The surface covered by this nanobody (VHH) spans helices and loops of its target, a SUI1 domain-containing protein from Sapindales, and mixes hydrophobic side chains with charged ones. All structures and outcomes here come from computational prediction, not experiment.

Target sequence: MVDLDVQIPSAFDPFSETKDSAPGAKGYVHLRVQQRNGKKCVTTVQGLREDFSYQKILKDLKKEFCCNGNVVQDKVMGKVLQLQGDQRMNVLNFLVKGKIVDKEQIKIHGF

Starting nanobody: EVQLVESGGGVVQPGGSLRLSCVASRITDDDSDMAWYRQTPGNQRDWLATIYRYLPPEYADSVKGRFTVSRDNAKNTVYLQMNSLRPEDTALYYCRDLDTGYWGQGTLVTVSS

The predicted pose of the binder on its target:
């Protein structure tokens, strides 16, 4: 069942179960993996809101996943998080658990 | 699971200030986004402010410019600084852990002469 999408409650509460209009991007967050050489790969996270603290997010990701990582600025894609290894599922779980991005807004790519 | 304990409520005159504290005790070390609400008898809880891990804080229009939310992660504490208090700010104030949805027990603020 979809949530009620309710117009009935009159008080504004961005964290009620009735709406996903809380501060958050409506665009998609893309999780990709790229193979660097035969045994190494890099996970990229693209599409997070520009007003997020990328360095704090990266710090927490590196701590939780025990991996290296970096924030890069791309002329086309904007800020992109890079993480050592295939961290796509770990990033998905982190973003959803922390309610940073809605699961429906995350696209996982395999290449 | 998290336990939340609010404090700092009391009686204050109009125009006065109070600082509320919310101490979180968590099974895990993880931070969460936290919010402040208030409630008057017979009404729903009204959202006031949110302090995020990774975004700037947000405020309800009714308190913008008067209330400021902050946190001290070393103490697992979130604060609500309330300035220029008015009689209509009289309420039971709650903090809420947005990851778990849990509420504290509340701390009473009374603004009266």
């Amino acid at each position: 069942m979809v949530d009620l999408d309710v117009q009935i409650p009159s008080a504004f509460d961005p964290f009620s179960e009735t709406k996903d209009s809380a501060p958050g991007a409506k665009g998609y967050v893309h999780l990709r993996v790229q193979q660097r050489n035969g045994k190494k790969c890099v996970t990229t996270v693209q599409g997070l809101r520009e007003d997020f603290s990328y360095q704090k997010i990266l710090k927490d990701l590196k701590k939780e996943f025990c991996c290296n990582g970096n924030v890069v600025q791309d002329k086309v894609m904007g800020k992109v998080l890079q993480l050592q290894g295939d961290q796509r599922m770990n990033v998905l779980n982190f973003l959803v658990k922390g309610k940073i991005v809605d699961k429906e807004q995350i696209k996982i790519h395999g290449f | 699971e998290v336990q939340l304990v609010e404090s700092g409520g009391g009686v204050v005159q109009p125009g006065g200030s109070l600082r509320l504290s919310c101490v979180a005790s968590r099974i895990t070390d993880d931070d969460s986004d936290m919010a402040w609400y208030r409630q008057t008898p017979g009404n729903q809880r009204d959202w006031l402010a949110t302090i995020y891990r990774y975004l700037p804080p947000e405020y309800a229009d009714s308190v913008k410019g008067r209330f400021t939310v902050s946190r001290d992660n070393a103490k697992n504490t979130v604060y609500l600084q309330m300035n220029s208090l008015r009689p209509e700010d009289t309420a039971l104030y709650y903090c809420r852990d947005l990851d778990t949805g849990y509420w504290g027990q509340g701390t009473l603020v009374t603004v009266s002469s």

Residues are numbered sequentially along each chain, without an antibody numbering scheme. Each trial alters the best design so far and is compared with it.

## Trial 1: Y54I

The binder's Tyr54, in CDR2, rests against target Phe52, Lys56, Ile57, Asp60, Phe94 and Ile100. It also hydrogen-bonds to Asp60 and, backbone to backbone, to Ser53. Isoleucine ranks worse, with no reliable binding arrangement predicted. Its shorter, nonpolar side chain probably cannot fill the site and satisfy Asp60.

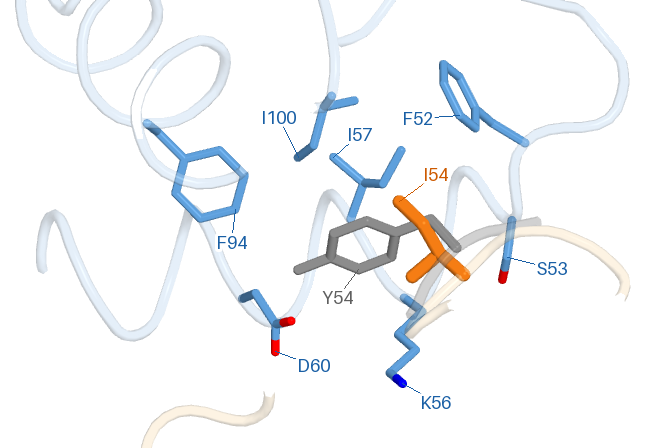
Y54I overlaid on the earlier pose near target Phe52, Asp60 and Phe94, with the old side chain gray, the new one orange and target residues blue. Here and below, any dashes link polar atoms that lie close in one sampled model; the text follows the consensus of the predictions, so the two can differ.

## Trial 2: Y54F

Phenylalanine keeps the ring of binder Tyr54 but lacks the hydroxyl available to target Asp60. The replacement is predicted to be harmful, and the binder's placement becomes uncertain. This suggests that the hydrogen bond matters alongside the packing.

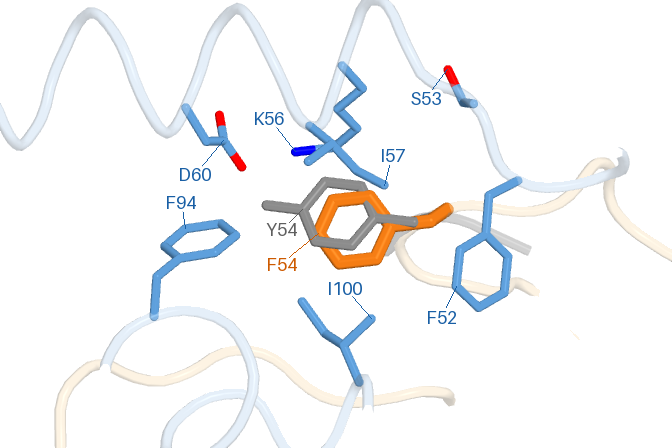
Y54F beside target Phe52, Ile57, Asp60 and Phe94.

## Trial 3: T50S

Binder Thr50, in CDR2, touches target Phe15. Serine is predicted to be harmless but no improvement, and is not kept. It makes no consistent contact, and the shifted binder loses touch with target Asp13 and Pro14, so these contacts appear dispensable.

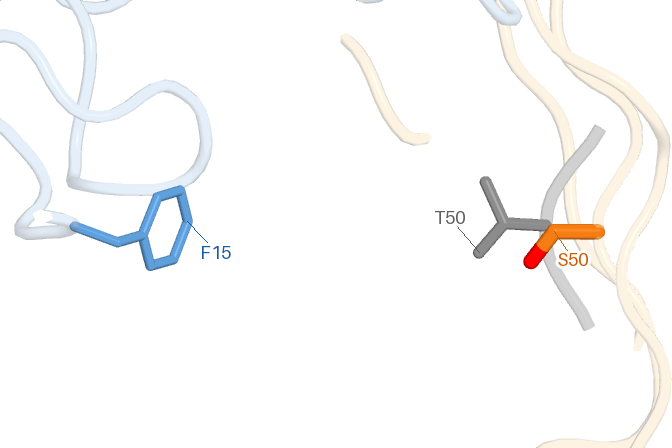
T50S near target Phe15.

## Trial 4: L98R

Binder Leu98, in CDR3, also lies against target Phe15. Arginine ranks better and is carried forward. The binder moves, leaving Arg98 grazing target Lys19, Asp20, Ser21, Pro23 and Lys99, while binder Leu55 gains Pro23. A long polar side chain may suit these loops, although such faint contacts explain little.

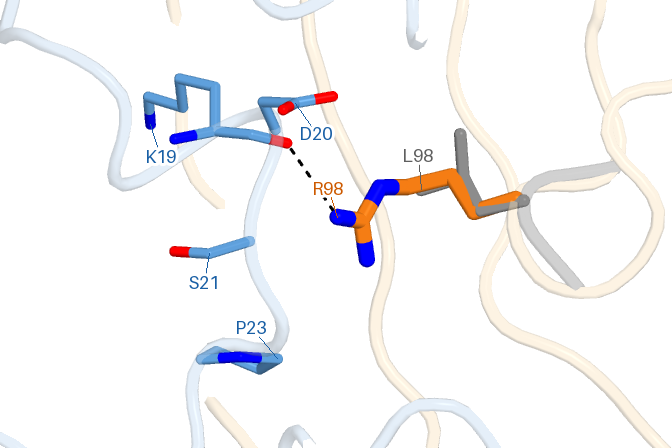
L98R near target Lys19, Asp20, Ser21 and Pro23, with the old binder overlaid on the new pose.

## Trial 5: L55W

The binder's Leu55, in CDR2, contacts target Pro23, Arg49, Asp51 and Phe52. With tryptophan, the design ranks worse. The ring meets Pro23, Phe52 and Ile100, but binder Arg53 loses its backbone hydrogen bond to target Lys56, and binder Arg98 nears the similarly charged target Lys99. In this setting, the rearrangement may cost more than the ring provides.

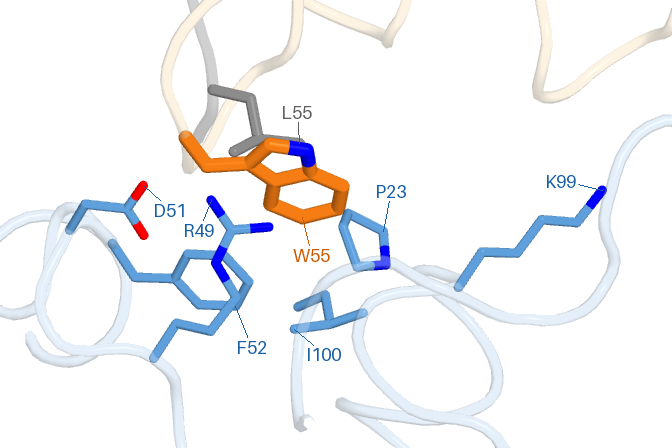
L55W among target Pro23, Arg49, Phe52 and Ile100.

## Trial 6: D99Y

Binder Asp99, in CDR3, sits against target Gly98. Tyrosine leaves the ranking about level and is set aside. It only brushes target Lys97, Gly98 and Lys99, and renewed framework-side contacts with target Phe15 and Asp13 bring no evident benefit.

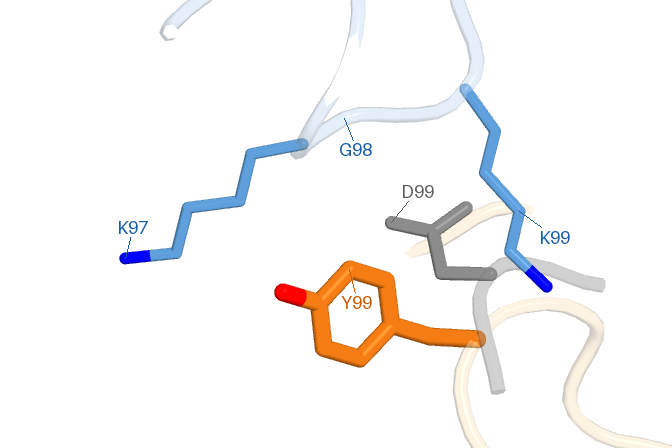
D99Y beside target Lys97, Gly98 and Lys99.

## Trial 7: L55Y

Tyrosine replaces binder Leu55, which touches target Pro23, Arg49, Asp51 and Phe52. The change is predicted to be harmful. Tyr55 keeps all but Asp51 and hydrogen-bonds to Arg49 as the binder shifts. The contacts offer no clear reason for the decline.

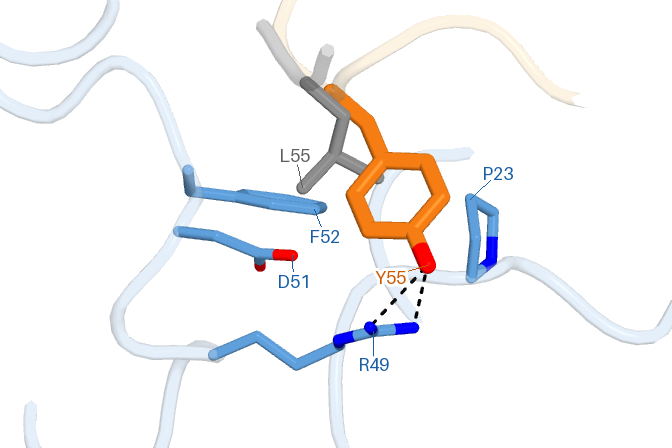
L55Y among target Pro23, Arg49, Asp51 and Phe52.

## Trial 8: D30E + R53G + Y54F + D99S

In the binder, Asp30 of CDR1 now has no stable partner, Arg53 hydrogen-bonds to target Lys56 and Gly98, Tyr54 occupies its site by Asp60, and Asp99 touches Gly98. The combination ranks far worse and yields no dependable pose. Y54F was harmful alone and probably contributes, but the individual effects cannot be separated.

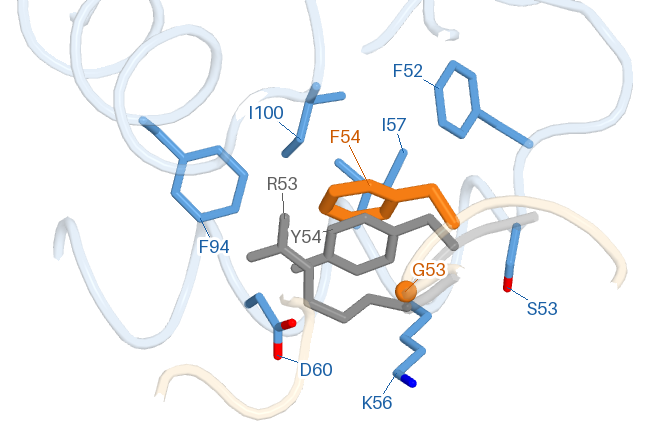
Y54F + R53G overlaid on the earlier pose near target Lys56, Asp60 and Phe94.

## Trial 9: L55A

Alanine shortens binder Leu55, the neighbor of target Pro23, Arg49, Asp51 and Phe52. This is predicted to be harmless, without a gain, so leucine stays. Ala55 still reaches Pro23 and Phe52, and binder Pro56 picks up Asp51, suggesting that bulk is unnecessary here.

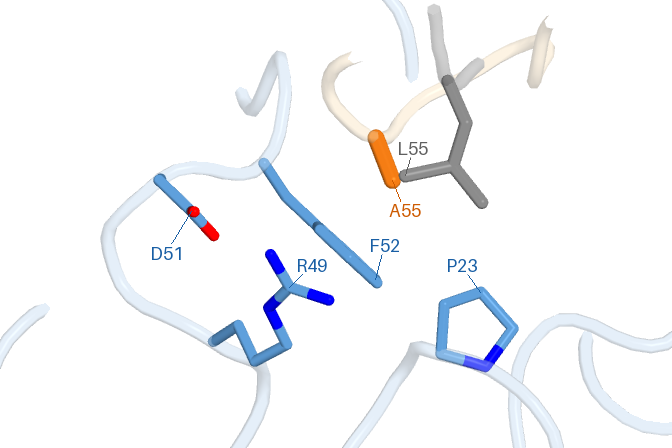
L55A near target Pro23, Arg49, Asp51 and Phe52.

## Trial 10: Y52D

Binder Tyr52, in CDR2, leans on target Pro23. Aspartate ranks far worse, and the complex cannot be modelled with confidence. A small charged group is probably a poor partner for proline, though the tyrosine may also support the shape of CDR2.

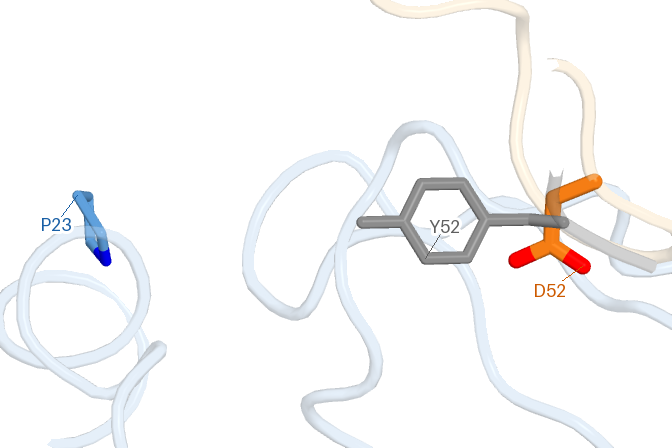
Y52D near target Pro23.

## Trial 11: R98H

Binder Arg98 lightly contacts target Lys19, Asp20, Ser21, Pro23 and Lys99. Histidine is predicted to be harmful. It settles against target Phe15, as the original leucine did, and the binder regains its hydrogen bond to target Asp13. Arginine's reach and charge may be what favor the other arrangement.

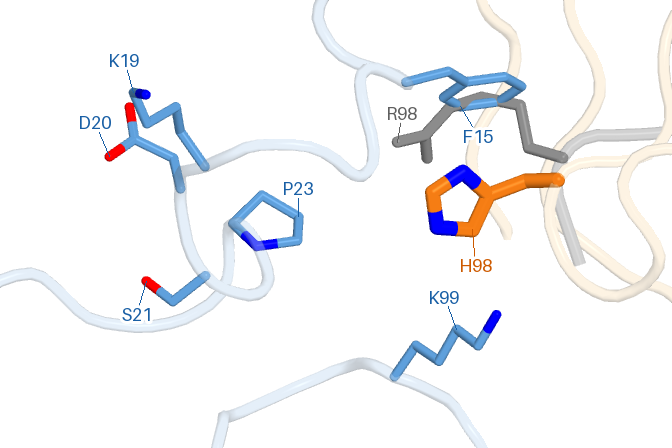
R98H with target Phe15, Asp20, Ser21 and Lys99.

## Trial 12: D30E + Y52H + Y54R + L55M

Binder Asp30 lacks a steady partner, while Tyr52, Tyr54 and Leu55 together cover target Pro23, Phe52 and the helix bearing Asp60. Replacing them all ranks far worse, leaving the binder without a credible placement. Losing Tyr54 is a plausible cause, but no replacement is isolated.

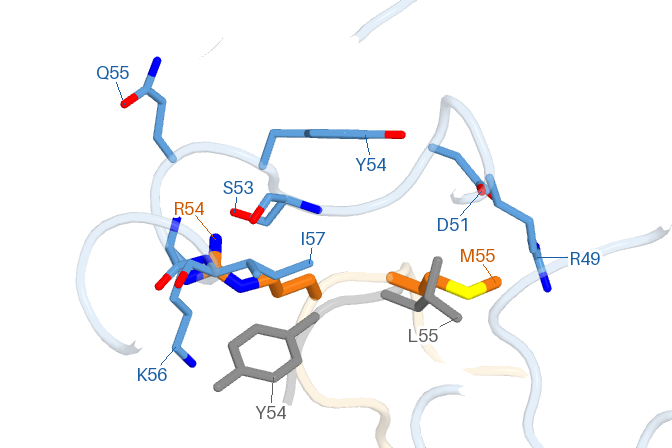
Y54R + L55M overlaid on the earlier pose near target Arg49, Asp51, Lys56 and Ile57.

## Trial 13: D99L

Leucine replaces binder Asp99, which touches target Gly98. The replacement is predicted to be helpful and is retained. Leu99 fits against target Gly98 and Lys99, perhaps exploiting the lysine's hydrocarbon stem. Contacts with target Phe15 and Asp13 return too, but they did so with tyrosine without benefit.

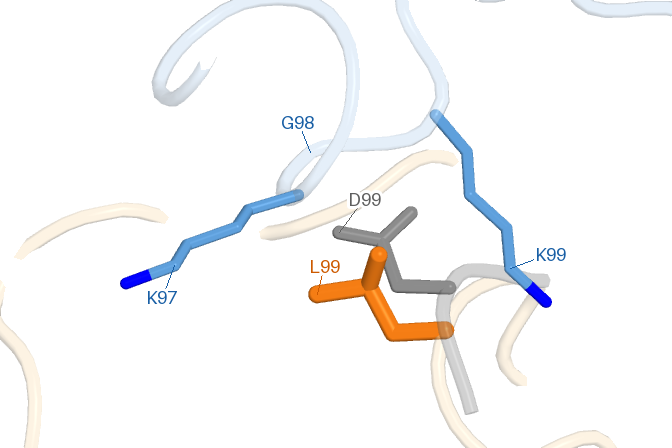
D99L beside target Lys97, Gly98 and Lys99.

## Trial 14: Y52W + Y54H + R98L + L99F

Binder Tyr52 touches target Pro23, Tyr54 bonds to Asp60, Arg98 now hydrogen-bonds to Ser21 and Lys99, and Leu99 lies along Gly98 and Lys99. The variant ranks far worse, with no trustworthy pose. It removes Tyr54 and undoes both earlier gains, so several causes are possible.

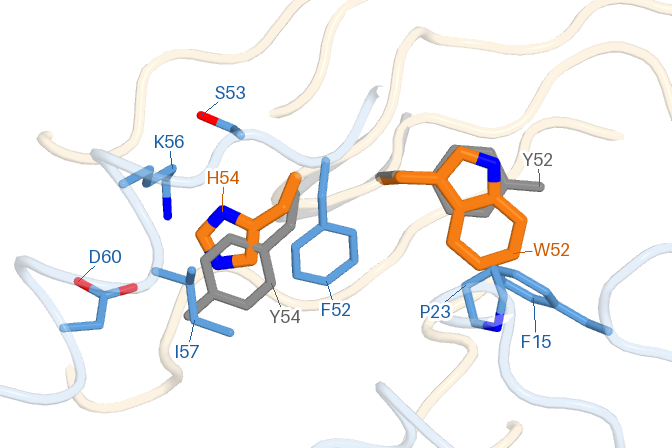
Y54H + Y52W overlaid on the earlier pose near target Phe15, Pro23, Phe52 and Asp60.

## Trial 15: R53K

Binder Arg53, in CDR2, now forms a salt bridge with target Asp60 but lies near the positive charge of target Lys56. Lysine ranks better and joins the best design so far. It keeps the bridge, nestles against Lys56 and bonds to it through the backbone, possibly because its smaller tip fits more easily. The framework also moves: binder Tyr37 meets target Thr18, Trp47 meets Lys19 and Glu58 pairs with that lysine, while contacts with Phe15 and Asp13 are lost.

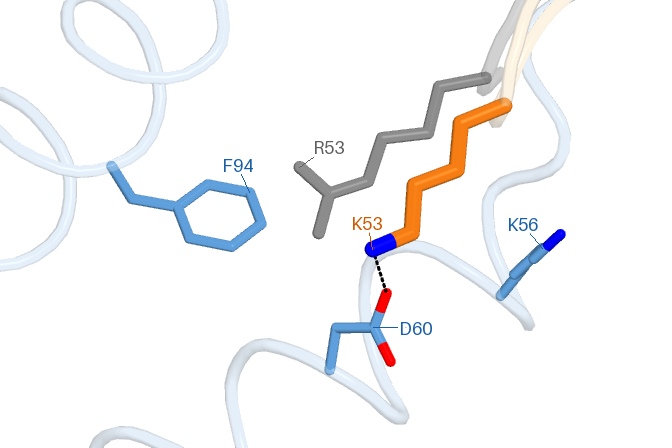
R53K with target Lys56, Asp60 and Phe94.

## Trial 16: D31E + S32Y + L55W + R96K

Binder Asp31 (CDR1) and Arg96 (CDR3) form salt bridges with target Lys56 and Asp20, respectively. Binder Ser32 has no lasting contact, and Leu55 touches target Pro23, Arg49, Asp51 and Phe52. Together the replacements are predicted to be helpful, and all are kept. Both bridges persist, Tyr32 remains free, Trp55 meets target Pro23, Phe52 and Ile100, and binder Arg98 gains a bond to the target Ser21 backbone. No single replacement can be credited. L55W alone was harmful earlier, so either its effect depends on context or the others outweigh it.

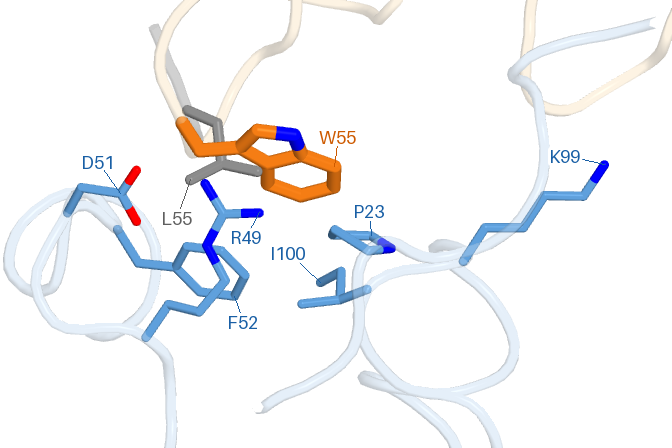
L55W among target Pro23, Phe52, Lys99 and Ile100.

## Trial 17: L99W

Binder Leu99 lies against target Gly98 and Lys99. Tryptophan ranks worse, so leucine remains. The ring keeps the same partners, but the binder shifts and its Lys96 loses the salt bridge to target Asp20. The extra bulk may displace CDR3.

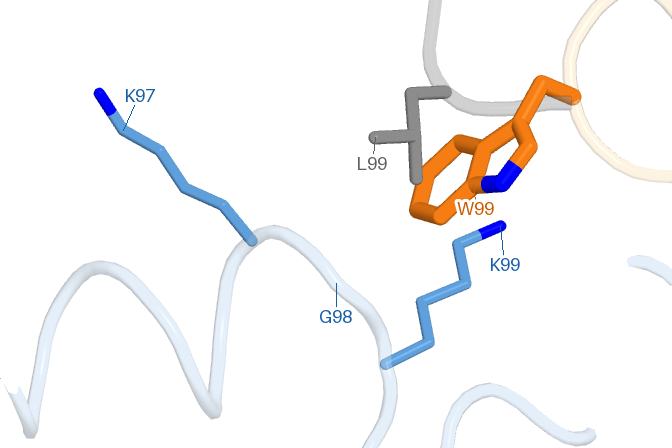
L99W beside target Lys97, Gly98 and Lys99.

## The resulting design and the target's preferences

The best design overall, from trial 16, carries D31E + S32Y + R53K + L55W + R96K + L98R + D99L. It ranks far better than the start, and its interface is predicted with confidence.

Final nanobody: EVQLVESGGGVVQPGGSLRLSCVASRITDDEYDMAWYRQTPGNQRDWLATIYKYWPPEYADSVKGRFTVSRDNAKNTVYLQMNSLRPEDTALYYCKDRLTGYWGQGTLVTVSS

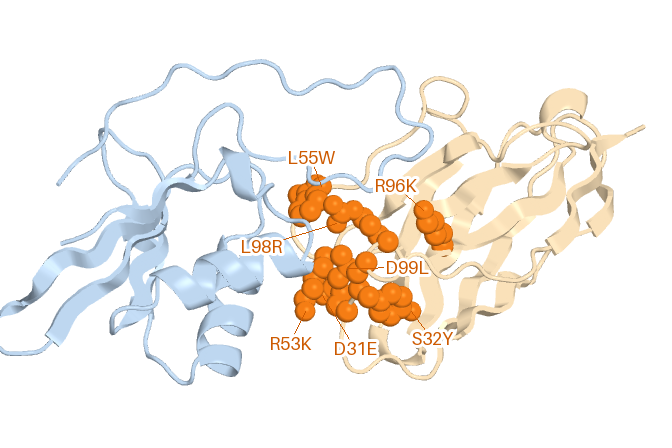
The final complex, with the target pale blue, the binder pale orange and side chains that differ from the start as orange spheres.

The predictions favor tyrosine at binder position 54, with its ring among target Ile57, Phe94 and Ile100 and a hydrogen bond to Asp60. They favor lysine at 53 beside Lys56 and Asp60, arginine at 98 reaching the backbone of Ser21 and Lys99, and a medium-sized aliphatic residue such as leucine at 99. Salt bridges from binder position 31 to target Lys56 and from 96 to Asp20 complete the modelled interface, though neither position was varied alone.

Binder position 55, facing target Pro23 and Phe52, tolerates a small side chain, and a large ring there appears in an improved design only alongside other changes. The predictions argue against replacing Tyr54, even with phenylalanine, and against aspartate at 52, histidine at 98 and tryptophan at 99. Preserving contact with target Phe15 appears unnecessary.